Client: The binder covers a mostly helical face of the large ribosomal subunit protein eL30, where leucines, methionines and a tyrosine lie beside positively charged arginines.

The target sequence is: MNIRKELEVISRTGKVTLGFRQSYLSLLNGKSKLVLLAKNCPSNIEKRIYMASKMVGVPIIKTELSSNEIGYILGKPFRVSTLTVLDPGSSNILEEVAPEVE

The starting design, a 91-residue minibinder, is: SKATEEAIELIEKVINDPSTTFEELEQVLSLILMYKNGVKPPPEFSPSSLGKAIKGTSLPADAVEKSLVDDDSKEKAKAVLRKVVEALKNQ

The predicted pose of the binder on its target:
């Protein structure tokens, strides 16, 4: 699966929210479809997102992309360590995620 | 109600235990917010009485959110949970 390509499609056709605060809250609000983590996401943030994702039953992908690369792909002037997909738009990101046992 | 009494007991046990970690407080706060938002947690988190009590109770949702994402202070988390207990007692 090409996460970079799917993120570009989501940025044009879908809906995402960025950063730990918004990702955590969107999980607990039941609005999140999928969470993506940068390969260099701080471990304390990763642990907390993983707990929330498990409680809600939403899958996580730890990507091969750095936080700088994710920011660049989304056209943002800042690093993005945590990204939540609210609407996959025309992307195949949700279809390429293997179902978790949950 | 019995569900409300059980929910209060569960929350008070967590906030009154001096060995409670922020992670444990975080889990309880997260469950409260999930139930308020209509998100059902898996059974292994075992909060059926909590869910019943939270439904329909006017809670300080903004404060719960802030304690989870803006500040990981045990003391602030406990203070917010005390407000939740007061809301449950006054419903």
């Amino acid at each position: 699966m090409n996460i970079r390509k799917e993120l570009e499609v989501i940025s044009r056709t879908g809906k995402v929210t960025l950063g730990f605060r918004q990702s955590y809250l969107s999980l607990l609000n039941g609005k999140s479809k999928l969470v993506l983590l940068a390969k260099n996401c701080p471990s304390n943030i990763e642990k907390r997102i993983y707990m929330a994702s498990k409680m809600v039953g939403v899958p996580i992908i730890k990507t091969e992309l750095s936080s700088n690369e994710i920011g660049y792909i989304l056209g943002k002037p800042f690093r993005v360590s945590t990204l939540t997909v609210l609407d996959p738009g025309s992307s195949n990101i949700l279809e390429e995620v293997a179902p978790e046992v949950e | 109600s019995k569900a409300t009494e059980e929910a209060i007991e569960l929350i008070e046990k967590v906030i009154n235990d001096p060995s409670t970690t922020f992670e444990e407080l975080e889990q309880v706060l997260s469950l409260i917010l999930m139930y308020k938002n209509g998100v059902k947690p898996p059974p292994e988190f075992s909060p059926s009485s909590l869910g019943k009590a939270i439904k329909g109770t006017s809670l300080p949702a903004d404060a719960v959110e802030k304690s989870l994402v803006d500040d990981d202070s045990k003391e602030k988390a406990k203070a917010v949970l005390r407000k939740v207990v007061e809301a449950l007692k006054n419903q």

Consultant: The binder lays its second helix across target Y24, L28, R48 and M55, while a later loop reaches target R21. These structures and all effects on binding are computed, not measured. Each variant is built on the running best and compared with it.

Client: What does V39I/V69G do to the starting design?

Consultant: It is expected to enhance affinity and becomes the running best. Both edits are in loops. Isoleucine keeps target N29 and trades target V56 for L28, while glycine gives up valine's packing against target F20, R21, Y24 and L25. Binder L68 moves its backbone hydrogen bond from target R48 to R21, perhaps helped by glycine's flexibility.

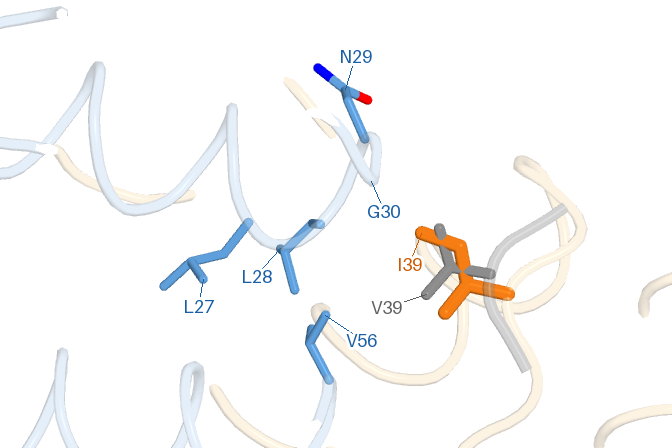
V39I beside target L27, L28, N29, G30 and V56, with the old side chain gray, the new one orange and target residues blue. In every panel, a dashed line is a polar contact in that particular model; the description keeps to bonds found in a majority of the models.

Client: How about Q27F/N37Y, in helix 2?

Consultant: This is expected to be a much weaker binder. Phenylalanine adds target M51 to the existing M55 contact, but tyrosine merely rests against target L28 and N29, where asparagine makes hydrogen bonds. Extra packing may be a poor substitute for those bonds.

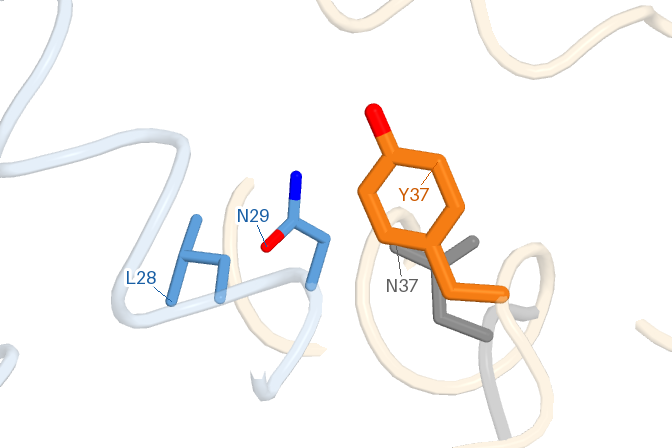
N37Y with target L28 and N29.

Client: And E23Y/S48P?

Consultant: The pair is expected to enhance affinity, and both edits carry forward. In helix 2, glutamate only grazes target K47, whereas tyrosine lies against K47 and R48, whose long side chains can suit an aromatic ring. Binder position 48, in helix 3, has no lasting contact either way, though proline could matter indirectly.

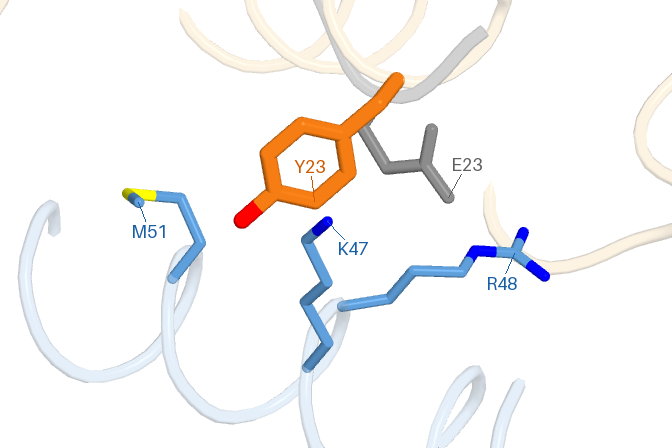
E23Y near target K47, R48 and M51.

Client: What comes of Q27E/L68I?

Consultant: Expect reduced affinity. Glutamate adds target M55, and the loop isoleucine reaches beyond target Y24 to L25 and L28. However, binder E26 loses its packing against target R48, and binder F45 leaves target M51, which may outweigh the gains.

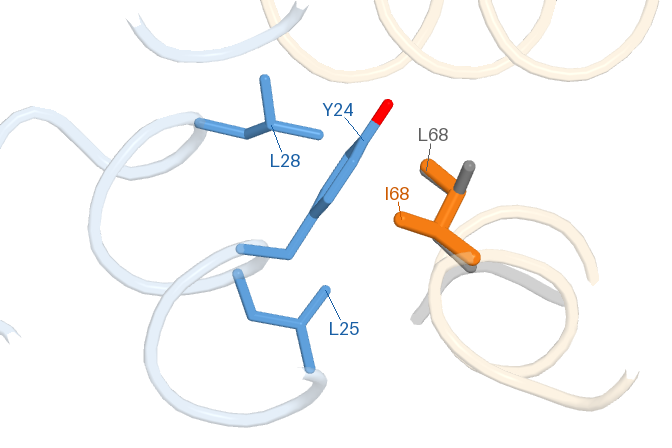
L68I with target Y24, L25 and L28.

Client: Where does Q27K/G51D land?

Consultant: Affinity is expected to stay about the same, so the running best stands. Lysine exchanges glutamine's contact with target M51 for a faint brush with M55. Binder position 51, in helix 3, makes no consistent contact before or after.

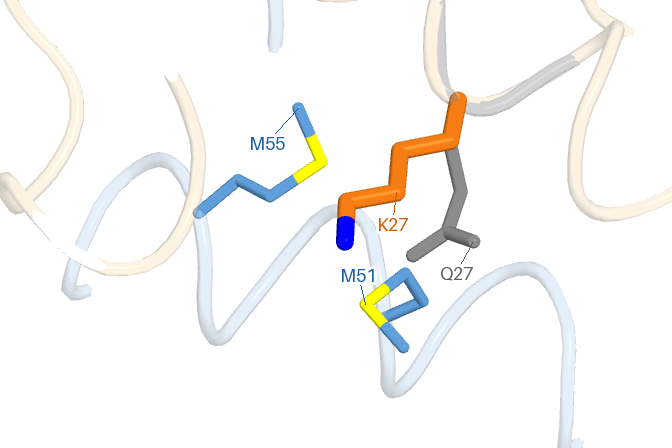
Q27K beside target M51 and M55.

Client: What about F22W/E26I?

Consultant: It is expected to reduce affinity sharply. In the running best, binder F22 skims target R48, while binder E26 forms a salt bridge with it and rests against target Y24. Isoleucine cannot pair with that charge, but the variant has no reliable predicted placement, so its contacts are unknown.

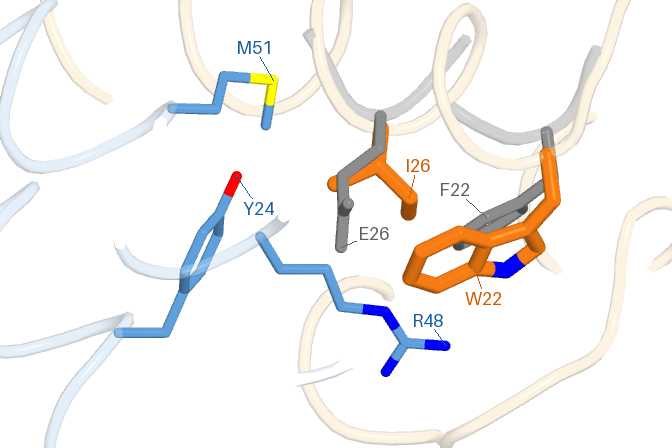
E26I and F22W with target Y24, R48 and M51.

Client: How does Q27K/P42V fare?

Consultant: It is expected to be a stronger binder and becomes the running best. Binder position 27 shifts from target M51 to M55. The loop valine keeps proline's contact with M55 and adds a hydrogen bond between their backbones. Proline lacks a backbone NH, so P42V is a plausible contributor, though it is never tested alone.

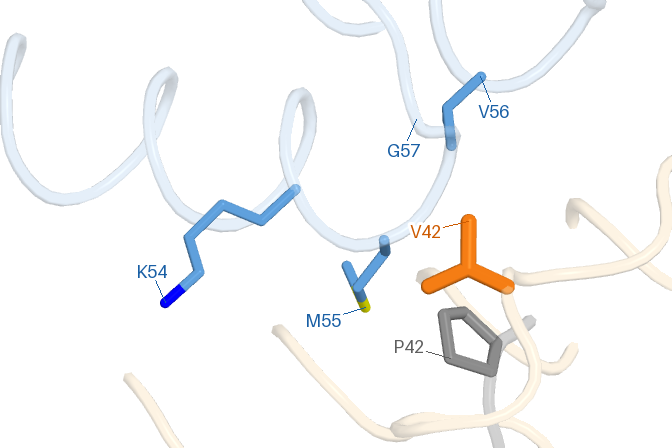
P42V alongside target K54, M55, V56 and G57.

Client: What is predicted for E26Q/P41K?

Consultant: A far weaker binder is expected. Glutamine removes the charge that pairs with target R48, and lysine replaces a loop proline at the fringe of target M55. The predicted arrangement is too uncertain to show new contacts.

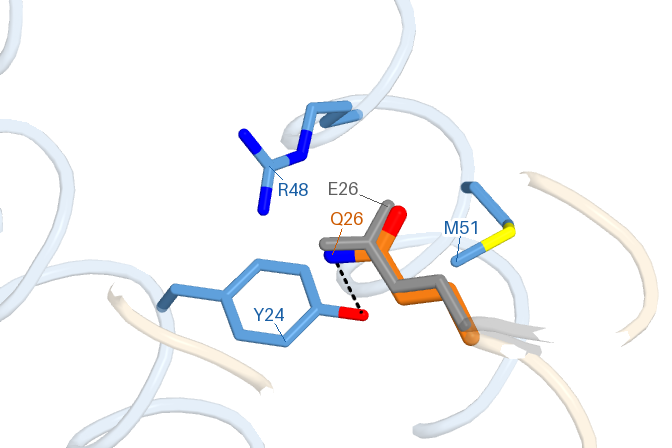
E26Q near target Y24, R48 and M51.

Client: And M34F/V42K?

Consultant: These edits are expected to reduce affinity greatly. Phenylalanine meets target L28, M55 and V56 as methionine does, but nearby binder S30 loses L28. Lysine retains the backbone bond to target M55 without valine's packing. A rigid ring and a charged side chain may each fit this nonpolar patch poorly.

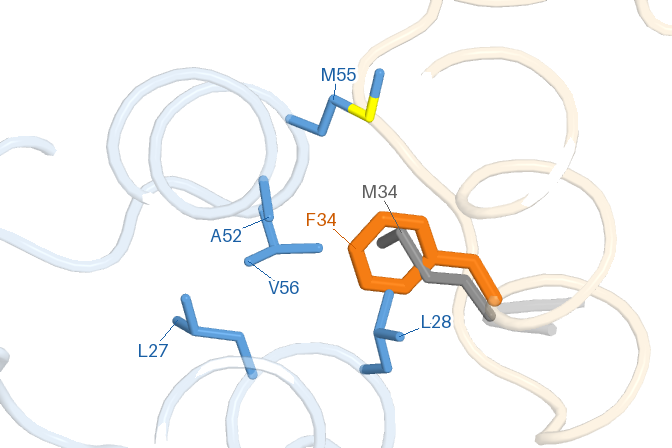
M34F among target L27, L28, A52, M55 and V56.

Client: What happens with E65F/D72E?

Consultant: That variant is expected to be a weaker binder. Position 65, in binder helix 4, touches target L25 either way. The longer acid at loop position 72 gains a salt bridge to target R48 and a hydrogen bond to N44. Yet target R21 loses its bond to binder L68 and its packing with D70, possibly a greater cost.

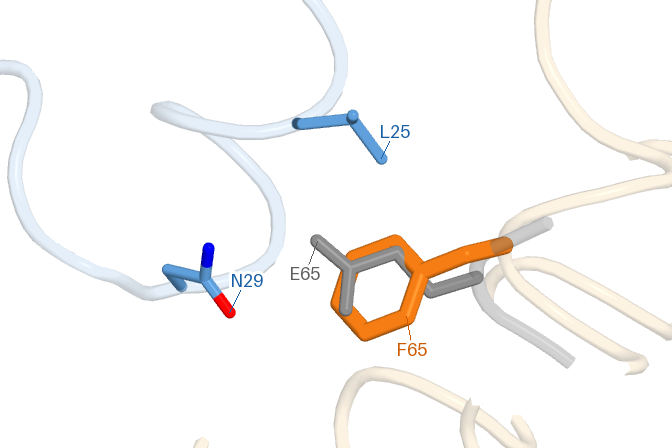
E65F with target L25 and N29.

Client: How about L31Q/E65N?

Consultant: It is expected to reduce affinity. Asparagine preserves the contact with target L25, but glutamine in helix 2 hardly reaches target M55, which leucine sits against. Losing that hydrophobic contact is a likely explanation.

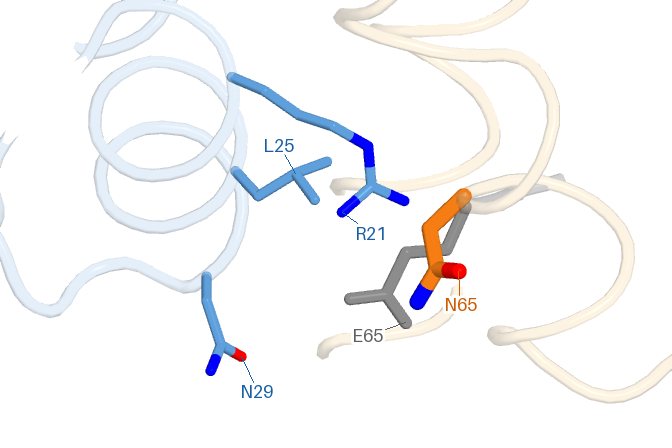
E65N beside target R21, L25 and N29.

Client: What does Y23E/G69D do?

Consultant: Expect a much weaker binder. It sits differently on the target: glutamate forms a salt bridge with target R21, replacing tyrosine's contacts with K47 and R48, and aspartate finds no steady partner. With the whole binder moved, neither edit can be singled out.

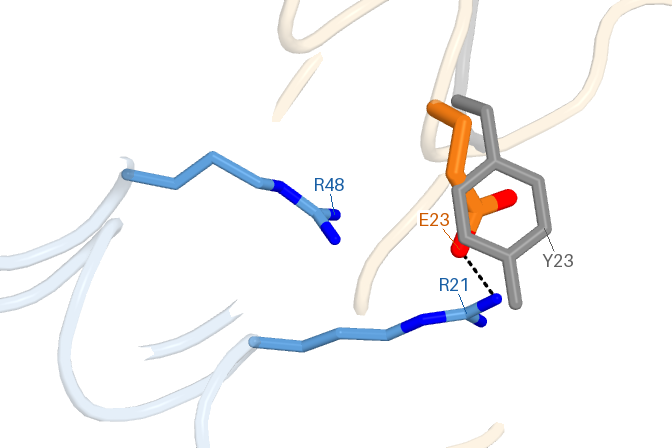
Y23E with target R21 and R48, the old binder overlaid on the new pose.

Client: And M34Y/F45Y?

Consultant: The pair is expected to reduce affinity substantially. Binder Y34 keeps methionine's partners, adds target L27 and hydrogen-bonds to the target A52 backbone. Meanwhile, loop position 45 loses target M51, and binder S30 loses target L28. That last loss also accompanies M34F, suggesting that a ring here disturbs the seating of helix 2.

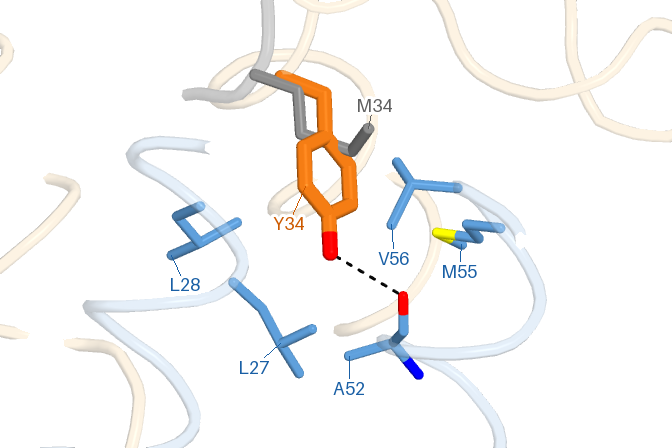
M34Y among target L27, L28, A52, M55 and V56.

Client: How does N37S/G69Y compare?

Consultant: It is expected to be a far weaker binder. The shorter serine keeps the hydrogen bond to target N29 but misses the L28 backbone. Tyrosine leans on target R21 and L25, while binder L68 switches its backbone bond from R21 back to target R48. A bulky residue may reshape this loop unfavorably.

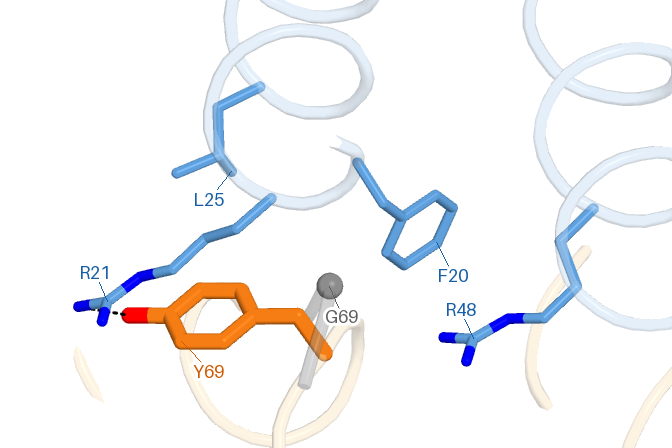
G69Y near target F20, R21, L25 and R48.

Client: What about E26W/L33W?

Consultant: A large reduction in affinity is expected. Binder W26 contacts target R48 and M51 but forfeits the salt bridge. Binder W33 keeps target L28 and adds L25 and a hydrogen bond to N29, while binder N37 loses its bond to the L28 backbone. The added bulk apparently cannot repay these polar losses.

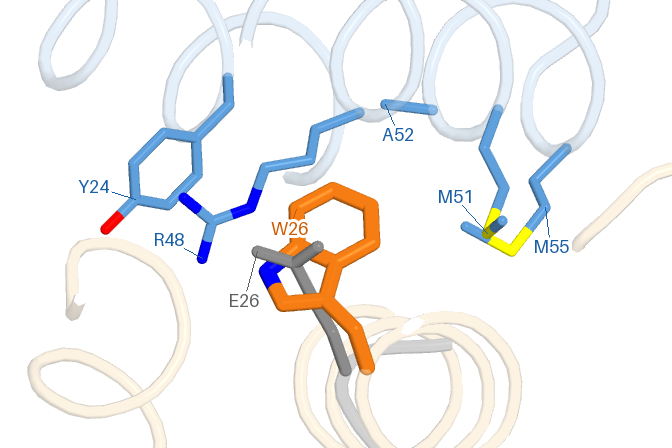
E26W with target Y24, R48, M51, A52 and M55.

Client: What comes of K66E/S73D?

Consultant: It is expected to be a weaker binder. Lysine in helix 4 only brushes target R21, and neither new acid holds a contact. Binder F22 and F45 lose some packing while E26 and K27 gain some, so the contacts offer no clear explanation.

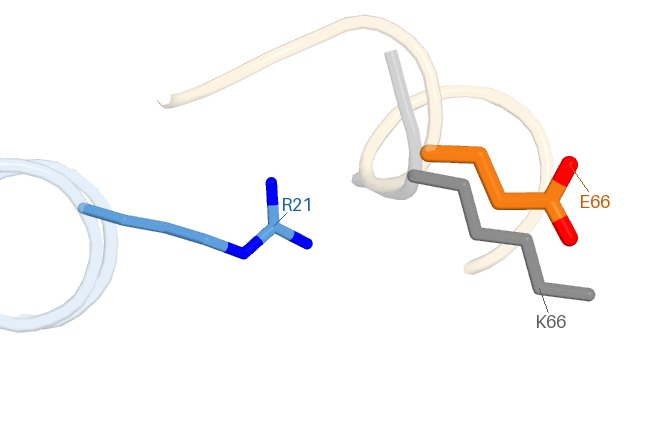
K66E beside target R21.

Client: And Y23E/E26Q?

Consultant: This is expected to reduce affinity greatly. Both new side chains make only glancing contact, giving up tyrosine's packing against target K47 and R48 and glutamate's salt bridge to R48. Binder D72 pairs with that arginine instead, seemingly without compensating.

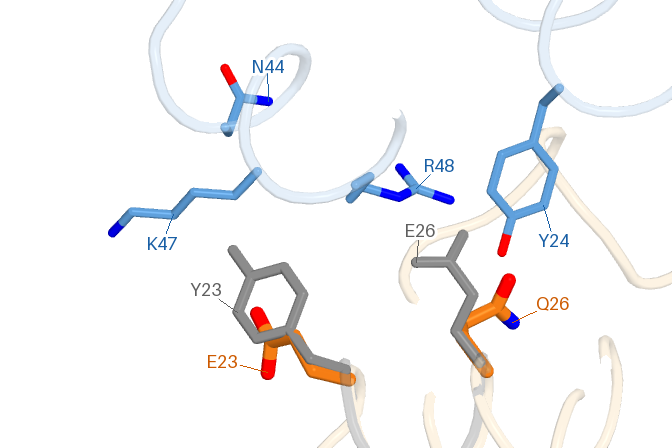
E26Q and Y23E near target Y24, N44, K47 and R48.

Client: Which design is best overall?

Consultant: The one carrying E23Y/Q27K/V39I/P42V/S48P/V69G. It is expected to be a much stronger binder than the start, and its interface is predicted with confidence.

Its sequence is: SKATEEAIELIEKVINDPSTTFYELEKVLSLILMYKNGIKPVPEFSPPSLGKAIKGTSLPADAVEKSLGDDDSKEKAKAVLRKVVEALKNQ

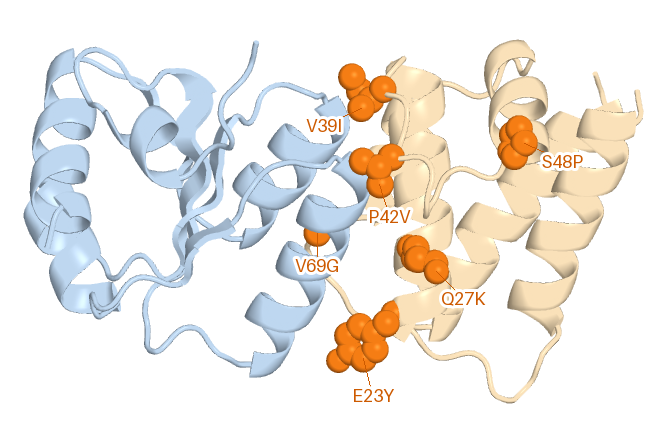
The final complex, with the target pale blue, the binder pale orange and side chains that differ from the start as orange spheres.

Client: So what does this target want from a binder?

Consultant: Since edits come in pairs, single-position lessons are inferences. Around target R48, the predictions favor a glutamate at binder position 26, supported by aromatic F22 and Y23. Every variant replacing that glutamate is expected to be far weaker.

Over target L28, M55 and V56, they favor nonpolar side chains: binder L31, L33, a flexible M34, F45 and a compact V42 whose backbone can hydrogen-bond. At the edges, they favor binder N37 bonding to target L28 and N29, with I39 alongside, and glycine at binder position 69, between L68 and D70 as they hold target R21.

They argue against rings at binder position 34, a polar residue at 31, replacing N37, and bulk or charge at 69. Above all, they favor preserving the E26 salt bridge and these hydrogen bonds over adding contacts at their expense.